A binder for this site on the MIP18 family-like domain-containing protein from unclassified Candidatus Omnitrophota has to grip a surface made mostly of loops, where hydrophobic side chains lie among charges and exposed backbone. It must cover the greasy parts without leaving polar groups stranded. All structures here are model-generated, and the binding effects are predicted from them rather than measured.

Target: MPTREEVIEAVKQVYDPEIPVNVYDLGLIYEINVQGQKVVLKMTLTSQGCPSARELPDMVRTRIAVLPNVQDVDVQLVWDPAWNPSMISPQGKQILKLEDEY

Starting minibinder, 64 residues: SYFPSDEERYQYIKNRILKMYKEKGLEKEFEKLLKKYSKKEKDPHLVLTKLFLKFKLIEAKMNQ

Backbone model:
């Protein structure tokens, strides 16, 4: 059974194609559920209209799928709540130099 | 790289963000913010990131 921490570490290896921060610190991961050897993850994108970002859910799925004791990965792309920059973690804001306003 | 050159990548991203601002009637705001952010930040890609993030904050406030 994978741990939640192992899943988070794997997800942190996936970067947004246009914002130089991993998808976890960008606040794109809404839920992580570990159910035995199955991982169910809900995530979003920074914008629906970014063609480069359409591959992110599959990249996340692929990184989780290589973890030990994972047999199934379900990555669900959701749009509610709509993502906004206030969801960026303190680490993400520091990387992007946003400490003053966001 | 997804693009043949850094300049082509920059222009692609910039034009997409500008289109987002224009669709909300905010082209003059885009111009103002581009000048403002470029004075403080010398990395042009980070300037574009800040323009995108500012747009998403404006959009979120419109939907409150």
């Amino acid at each position: 059974m994978p741990t939640r921490e192992e899943v988070i570490e794997a997800v942190k290896q996936v970067y947004d194609p246009e914002i130089p921060v991993n998808v976890y610190d960008l606040g794109l991961i809404y839920e992580i559920n570990v159910q035995g050897q199955k991982v169910v993850l809900k995530m979003t994108l920074t914008s629906q209209g970014c063609p480069s970002a359409r591959e992110l859910p599959d990249m996340v799925r692929t990184r989780i799928a290589v973890l030990p004791n994972v047999q199934d990965v379900d990555v669900q792309l959701v749009w509610d709540p709509a993502w906004n920059p206030s969801m960026i973690s303190p680490q993400g804001k520091q990387i992007l130099k946003l400490e003053d306003e966001y | 790289s997804y693009f043949p050159s850094d300049e082509e990548r920059y222009q692609y991203i910039k034009n997409r963000i500008l289109k987002m601002y224009k669709e909300k009637g905010l082209e003059k705001e885009f111009e103002k913010l581009l000048k403002k952010y470029s004075k403080k930040e010398k990395d042009p890609h980070l300037v574009l990131t800040k323009l995108f993030l500012k747009f998403k904050l404006i959009e979120a406030k419109m939907n409150q």

Initially, the binder's helix 1 meets target P17 and E18, while its helix 3 runs across target I19, W83, P85 and the stretch from L96 to Y102. Every change below is made to the binder.

Step 1, I13F/A60E, is predicted to bind worse than the starting design. Position 13 in helix 1 still rests against target E18, and position 60 in helix 3 against target N84, but binder F52 loses target S47. The similar contacts do little to explain the drop, and neither change can be blamed alone.

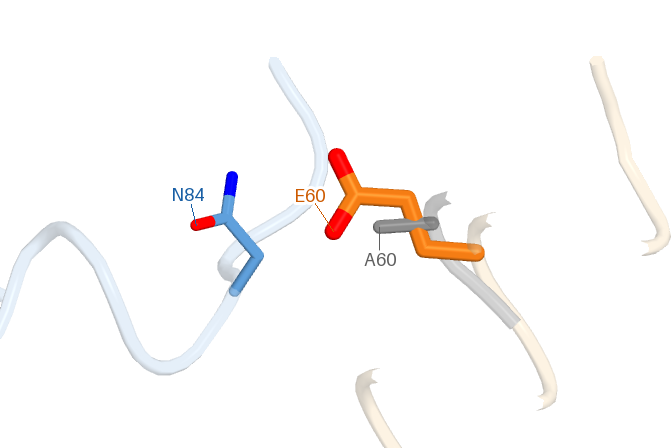
A60E beside target N84, with the old side chain in gray, the new one in orange and target residues in blue. These views use one predicted model apiece and draw its polar contacts as dashes; the description keeps to bonds found in a majority of the models.

With step 2, T49V, predicted affinity rises. Both side chains sit against target I19 from helix 3, but valine has a methyl where threonine has a hydroxyl. That probably suits a hydrophobic neighbor better, at almost no difference in size. Binder L46 also moves from target L96 to P20. This design becomes the running best.

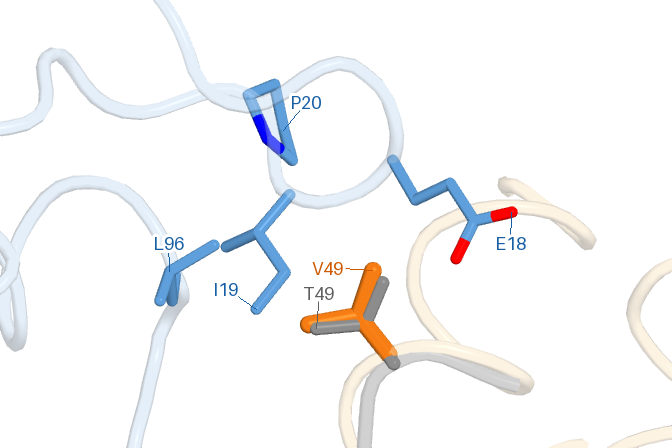
T49V with target E18, I19, P20 and L96.

Step 3, K50P, is a far poorer predicted binder. In the running best, this lysine lies along target K97 and hydrogen-bonds to its backbone. Proline instead makes a backbone hydrogen bond to target Y102, while binder E41, L46 and L53 lose target K97, P20 and W83, respectively. Proline lacks an amide hydrogen and may distort helix 3.

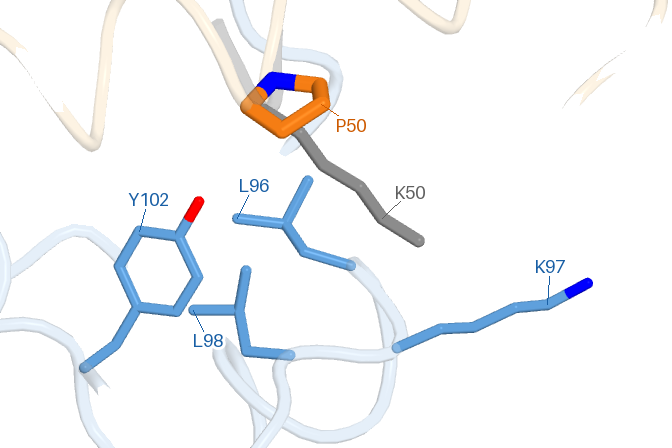
K50P with target L96, K97, L98 and Y102.

Step 4 is V49L/K56M, and predicted binding is much weaker. Before, binder V49 touched target I19, and binder K56, further along helix 3, lay against target W83 and P85 while hydrogen-bonding to the backbone of target T46. The variant has no reliable placement, so crowding at 49 and loss of the amine at 56 are only possibilities.

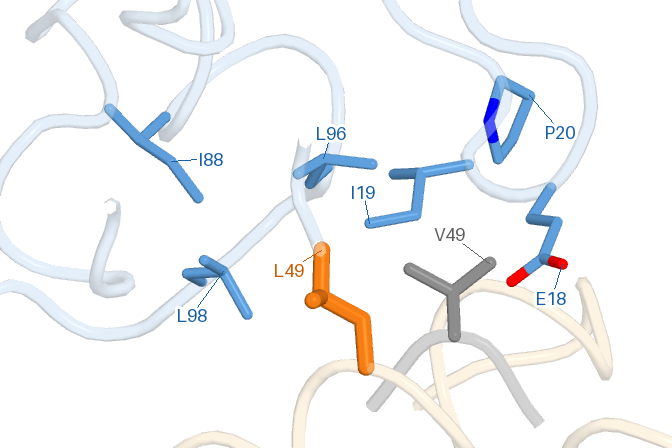
V49L with target E18, I19, P20, I88, L96 and L98.

For step 5, R9M/K56T, predicted affinity falls sharply. Methionine cannot reproduce the hydrogen bond from binder R9 in helix 1 to the backbone of target P17, and threonine lacks lysine's reach. Either might matter, but the model cannot settle on a bound arrangement.

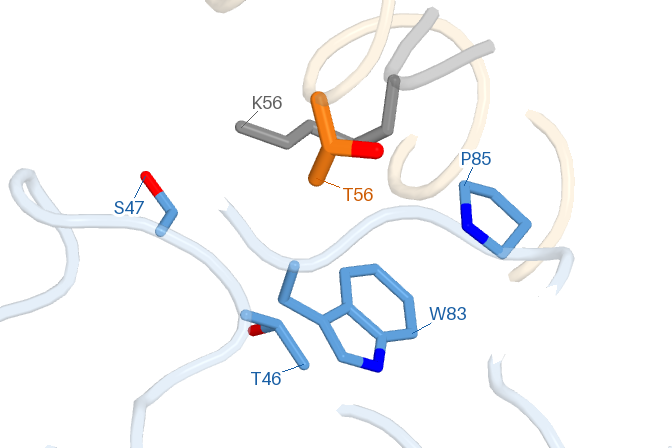
K56T with target T46, S47, W83 and P85.

Step 6, E41Y/H45Y, is predicted to bind much more weakly. Binder E41, in a loop, gives up its salt bridge to target K97 for a tyrosine that only grazes target K97 and E101. In helix 3, H45 had hydrogen-bonded to the backbone of target E18, whereas Y45 finds no consistent partner. Binder I13, L46 and L53 also lose contacts, which appears to outweigh A60 regaining target N84.

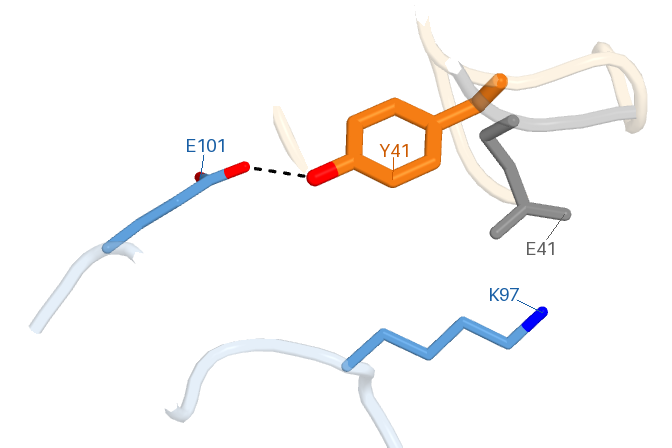
E41Y with target K97 and E101.

In step 7, I13V/K56I, predicted binding is far weaker. The side chain against target E18 shrinks, and the flexible lysine beside target W83 and P85 becomes branched and uncharged. The complex is too uncertain to show which contacts survive.

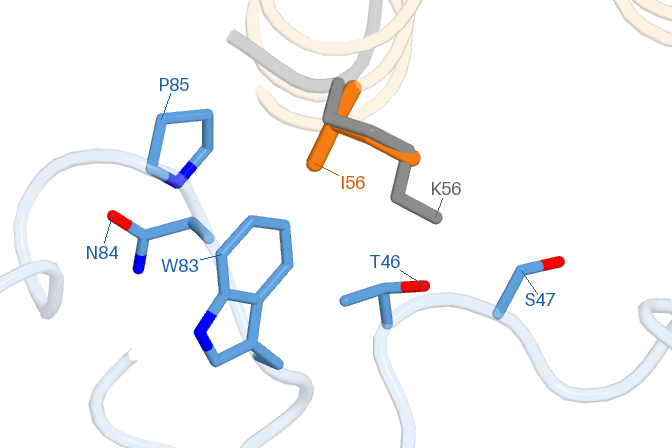
K56I with target T46, S47, W83, N84 and P85.

Step 8, I13F/L46M, is predicted to bind more tightly. F13 keeps target E18 and M46, in helix 3, keeps target P20. Binder R16 gains target C50 and A60 meets target N84, although E41's salt bridge and K50's hydrogen bond to target K97 disappear. A broader ring and a more flexible side chain may seat the helices better, but the credit belongs to the pair, especially as I13F also appeared in step 1. The running best now carries T49V and both these changes.

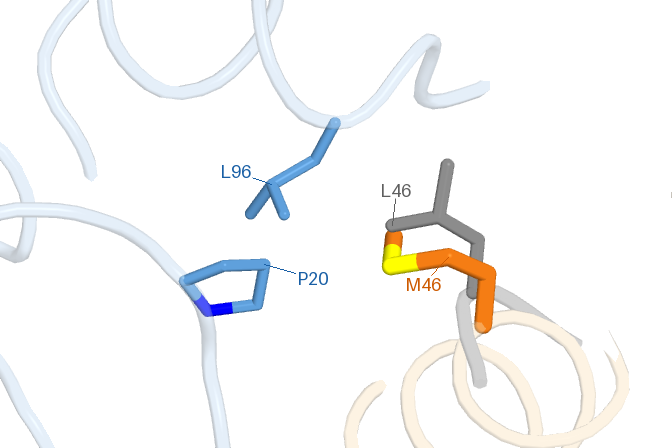
L46M with target P20 and L96.

Step 9, K50Y, is predicted to bind far worse. By now the lysine only brushes target L96, K97 and Y102, and tyrosine likewise just skims target L98 and E99. However, the whole binder shifts: its L53 loses target L98 and Y102, and its K54 loses a salt bridge to target E101. A lightly engaged position may still have no room for a ring.

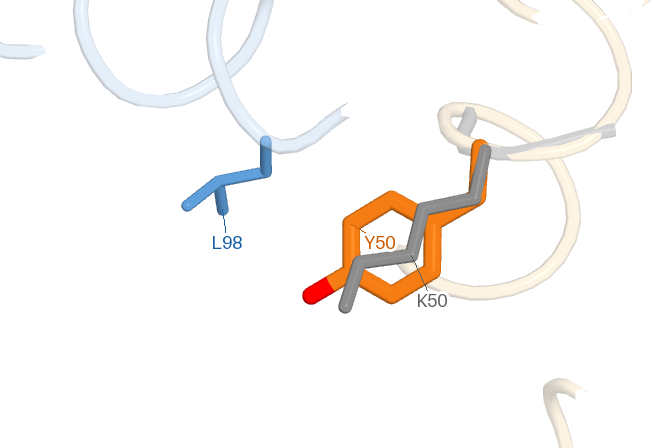
K50Y near target L98, with the old binder laid onto the new pose.

Step 10, R9Y/F13T, leaves predicted affinity about the same. The hydrogen bond to target P17 goes, both new side chains hardly reach target E18, and binder R16 leaves target C50. Meanwhile, binder K36 forms a salt bridge with target E99, and K50 recovers the backbone of target K97. These gains may offset the losses in helix 1. The running best stays.

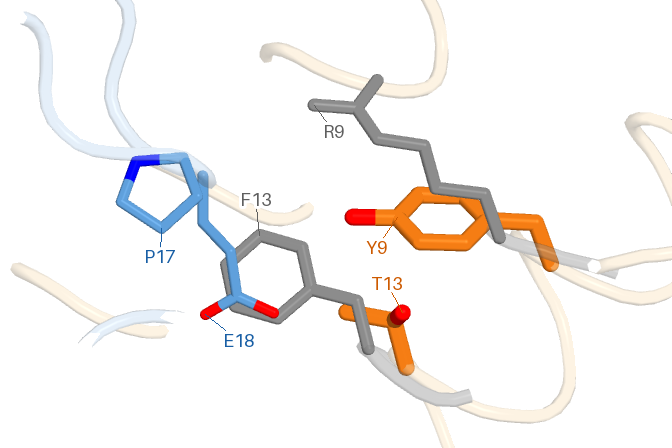
R9Y/F13T with target P17 and E18.

Step 11 is K56R, and predicted affinity drops steeply. Lysine lay against target W83 and P85, but with arginine there is no dependable model of the complex. This isolated change shows that positive charge is not enough, and suggests that lysine's slender shape matters.

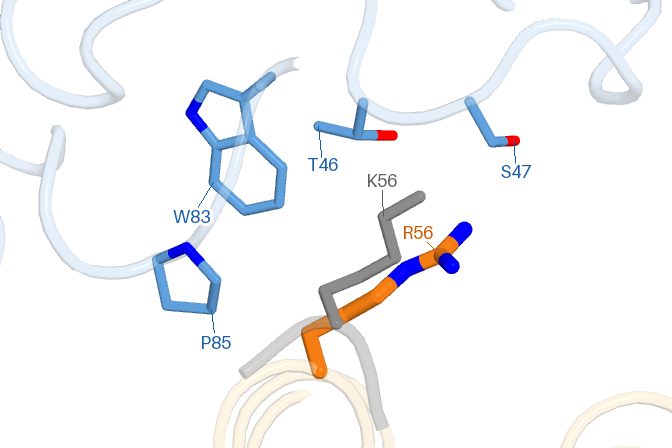
K56R with target T46, S47, W83 and P85.

Step 12, H45I/L53I, gives a much poorer predicted binder. I45 loses histidine's hydrogen bond and packing with target E18. Binder L53, in the middle of helix 3, had reached target W83, P85, I88, L98 and Y102, while isoleucine keeps only P85 and Y102. Branching closer to the backbone plausibly fills this patch less well, though the two effects cannot be separated. Binder K54's salt bridge also goes.

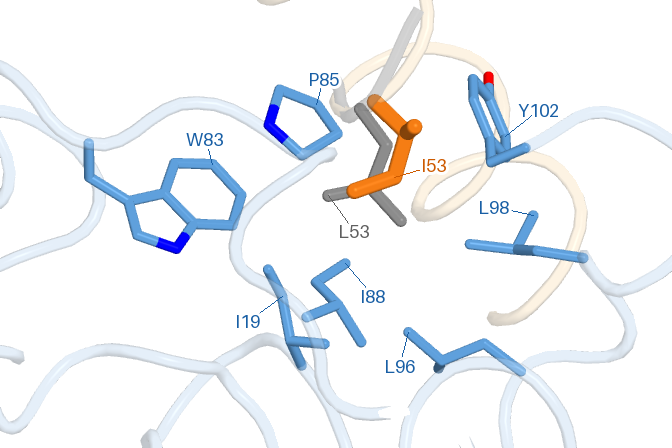
L53I with target I19, W83, P85, I88, L96, L98 and Y102.

With step 13, F52R, the design is predicted to bind far more weakly. The phenylalanine in helix 3 covered target I19, T46 and S47, and the arginine variant cannot be placed with confidence. Putting a charge where a nonpolar ring fitted is a likely cause.

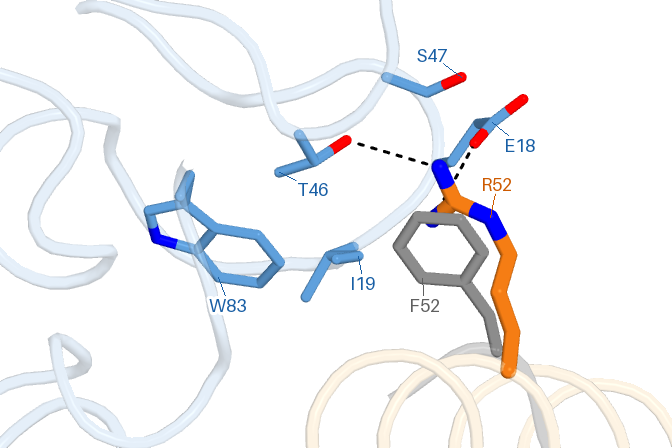
F52R with target E18, I19, T46, S47 and W83.

Step 14, F52W, makes predicted binding much weaker. Tryptophan keeps target I19 and T46 but trades S47 for W83. Binder K56 loses target W83, and R16 loses both target C50 and its salt bridge with target E18. The larger ring seems to displace its neighbors, so size apparently matters here along with polarity.

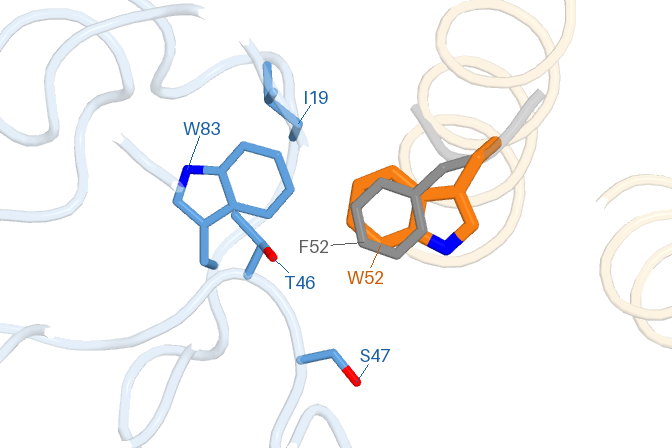
F52W with target I19, T46, S47 and W83.

Step 15, F13R/K56L, is predicted to bind much worse. R13 stays against target E18 and adds a hydrogen bond to its backbone, while L56 retains target W83 and P85. Yet binder H45 loses its hydrogen bond and packing with target E18, and R16 loses target C50. Arginine may simply be taking the histidine's partner.

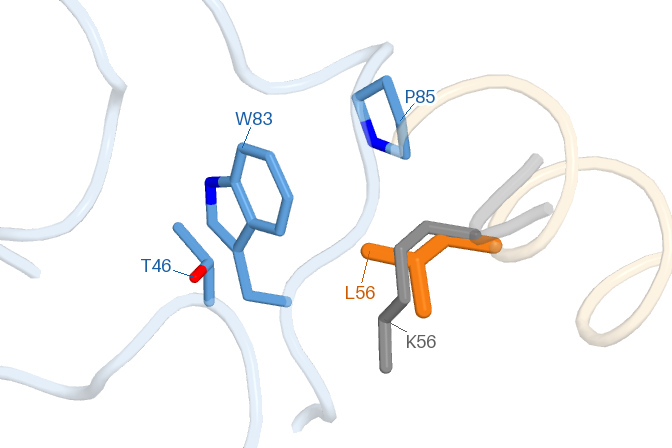
K56L with target T46, W83 and P85.

In step 16, H45Y/K56L, predicted affinity falls. Unlike in step 6, Y45 preserves the hydrogen bond and packing with target E18. L56 again keeps target W83 and P85, and binder K50 gains a backbone hydrogen bond to target Y102. These contacts do not explain the decline, though every design lacking K56 has fared worse.

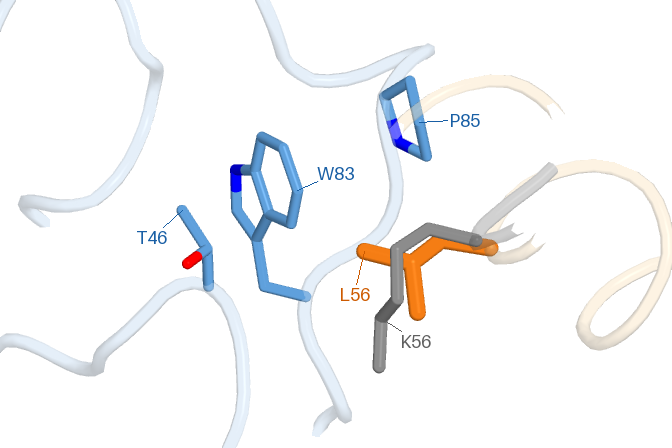
K56L beside target T46, W83 and P85.

Step 17, A60F, leaves predicted binding essentially unchanged. Alanine and phenylalanine both touch target N84, and the ring finds no new partner, perhaps because this polar edge offers little to bury. The change is not kept.

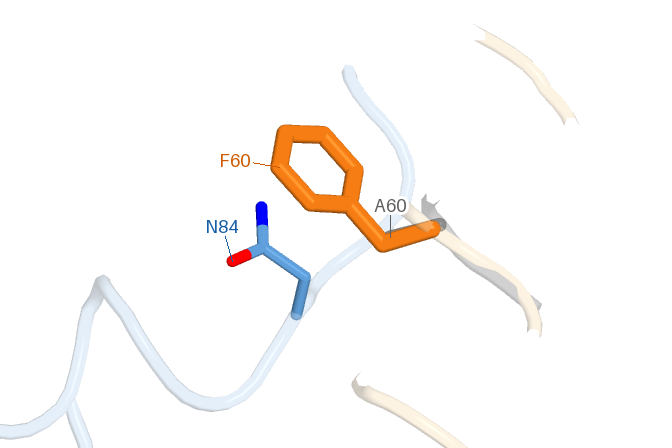
A60F beside target N84.

The best design overall comes from step 8 and carries I13F/L46M/T49V. It is predicted to bind far better than the starting design, with a confidently modelled interface.

Final sequence: SYFPSDEERYQYFKNRILKMYKEKGLEKEFEKLLKKYSKKEKDPHMVLVKLFLKFKLIEAKMNQ

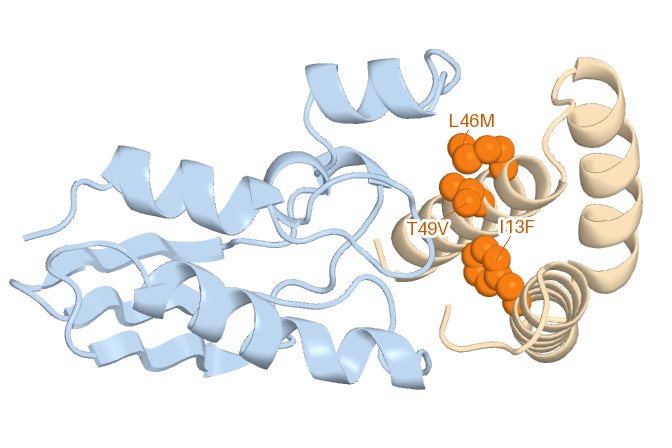
The whole final complex, with the target in pale blue, the binder in pale orange and side chains that differ from the start as orange spheres.

For this target, the predictions favor a closely fitted hydrophobic face on the binder's helix 3: valine at 49 against target I19, phenylalanine at 52 over target I19, T46 and S47, and leucine at 53 in the patch between target W83 and Y102. They also favor M46 against target P20 together with F13 against target E18.

Around that face, the best predicted design keeps binder R16 and H45 on target E18, K54 paired with target E101, and K56 along target W83 and P85. Binder positions 9 and 13 tolerate a joint replacement, and 60 accepts a ring without predicted gain. The predictions argue against proline or tyrosine at 50, arginine or tryptophan at 52, and replacing the lysine at 56, even with arginine.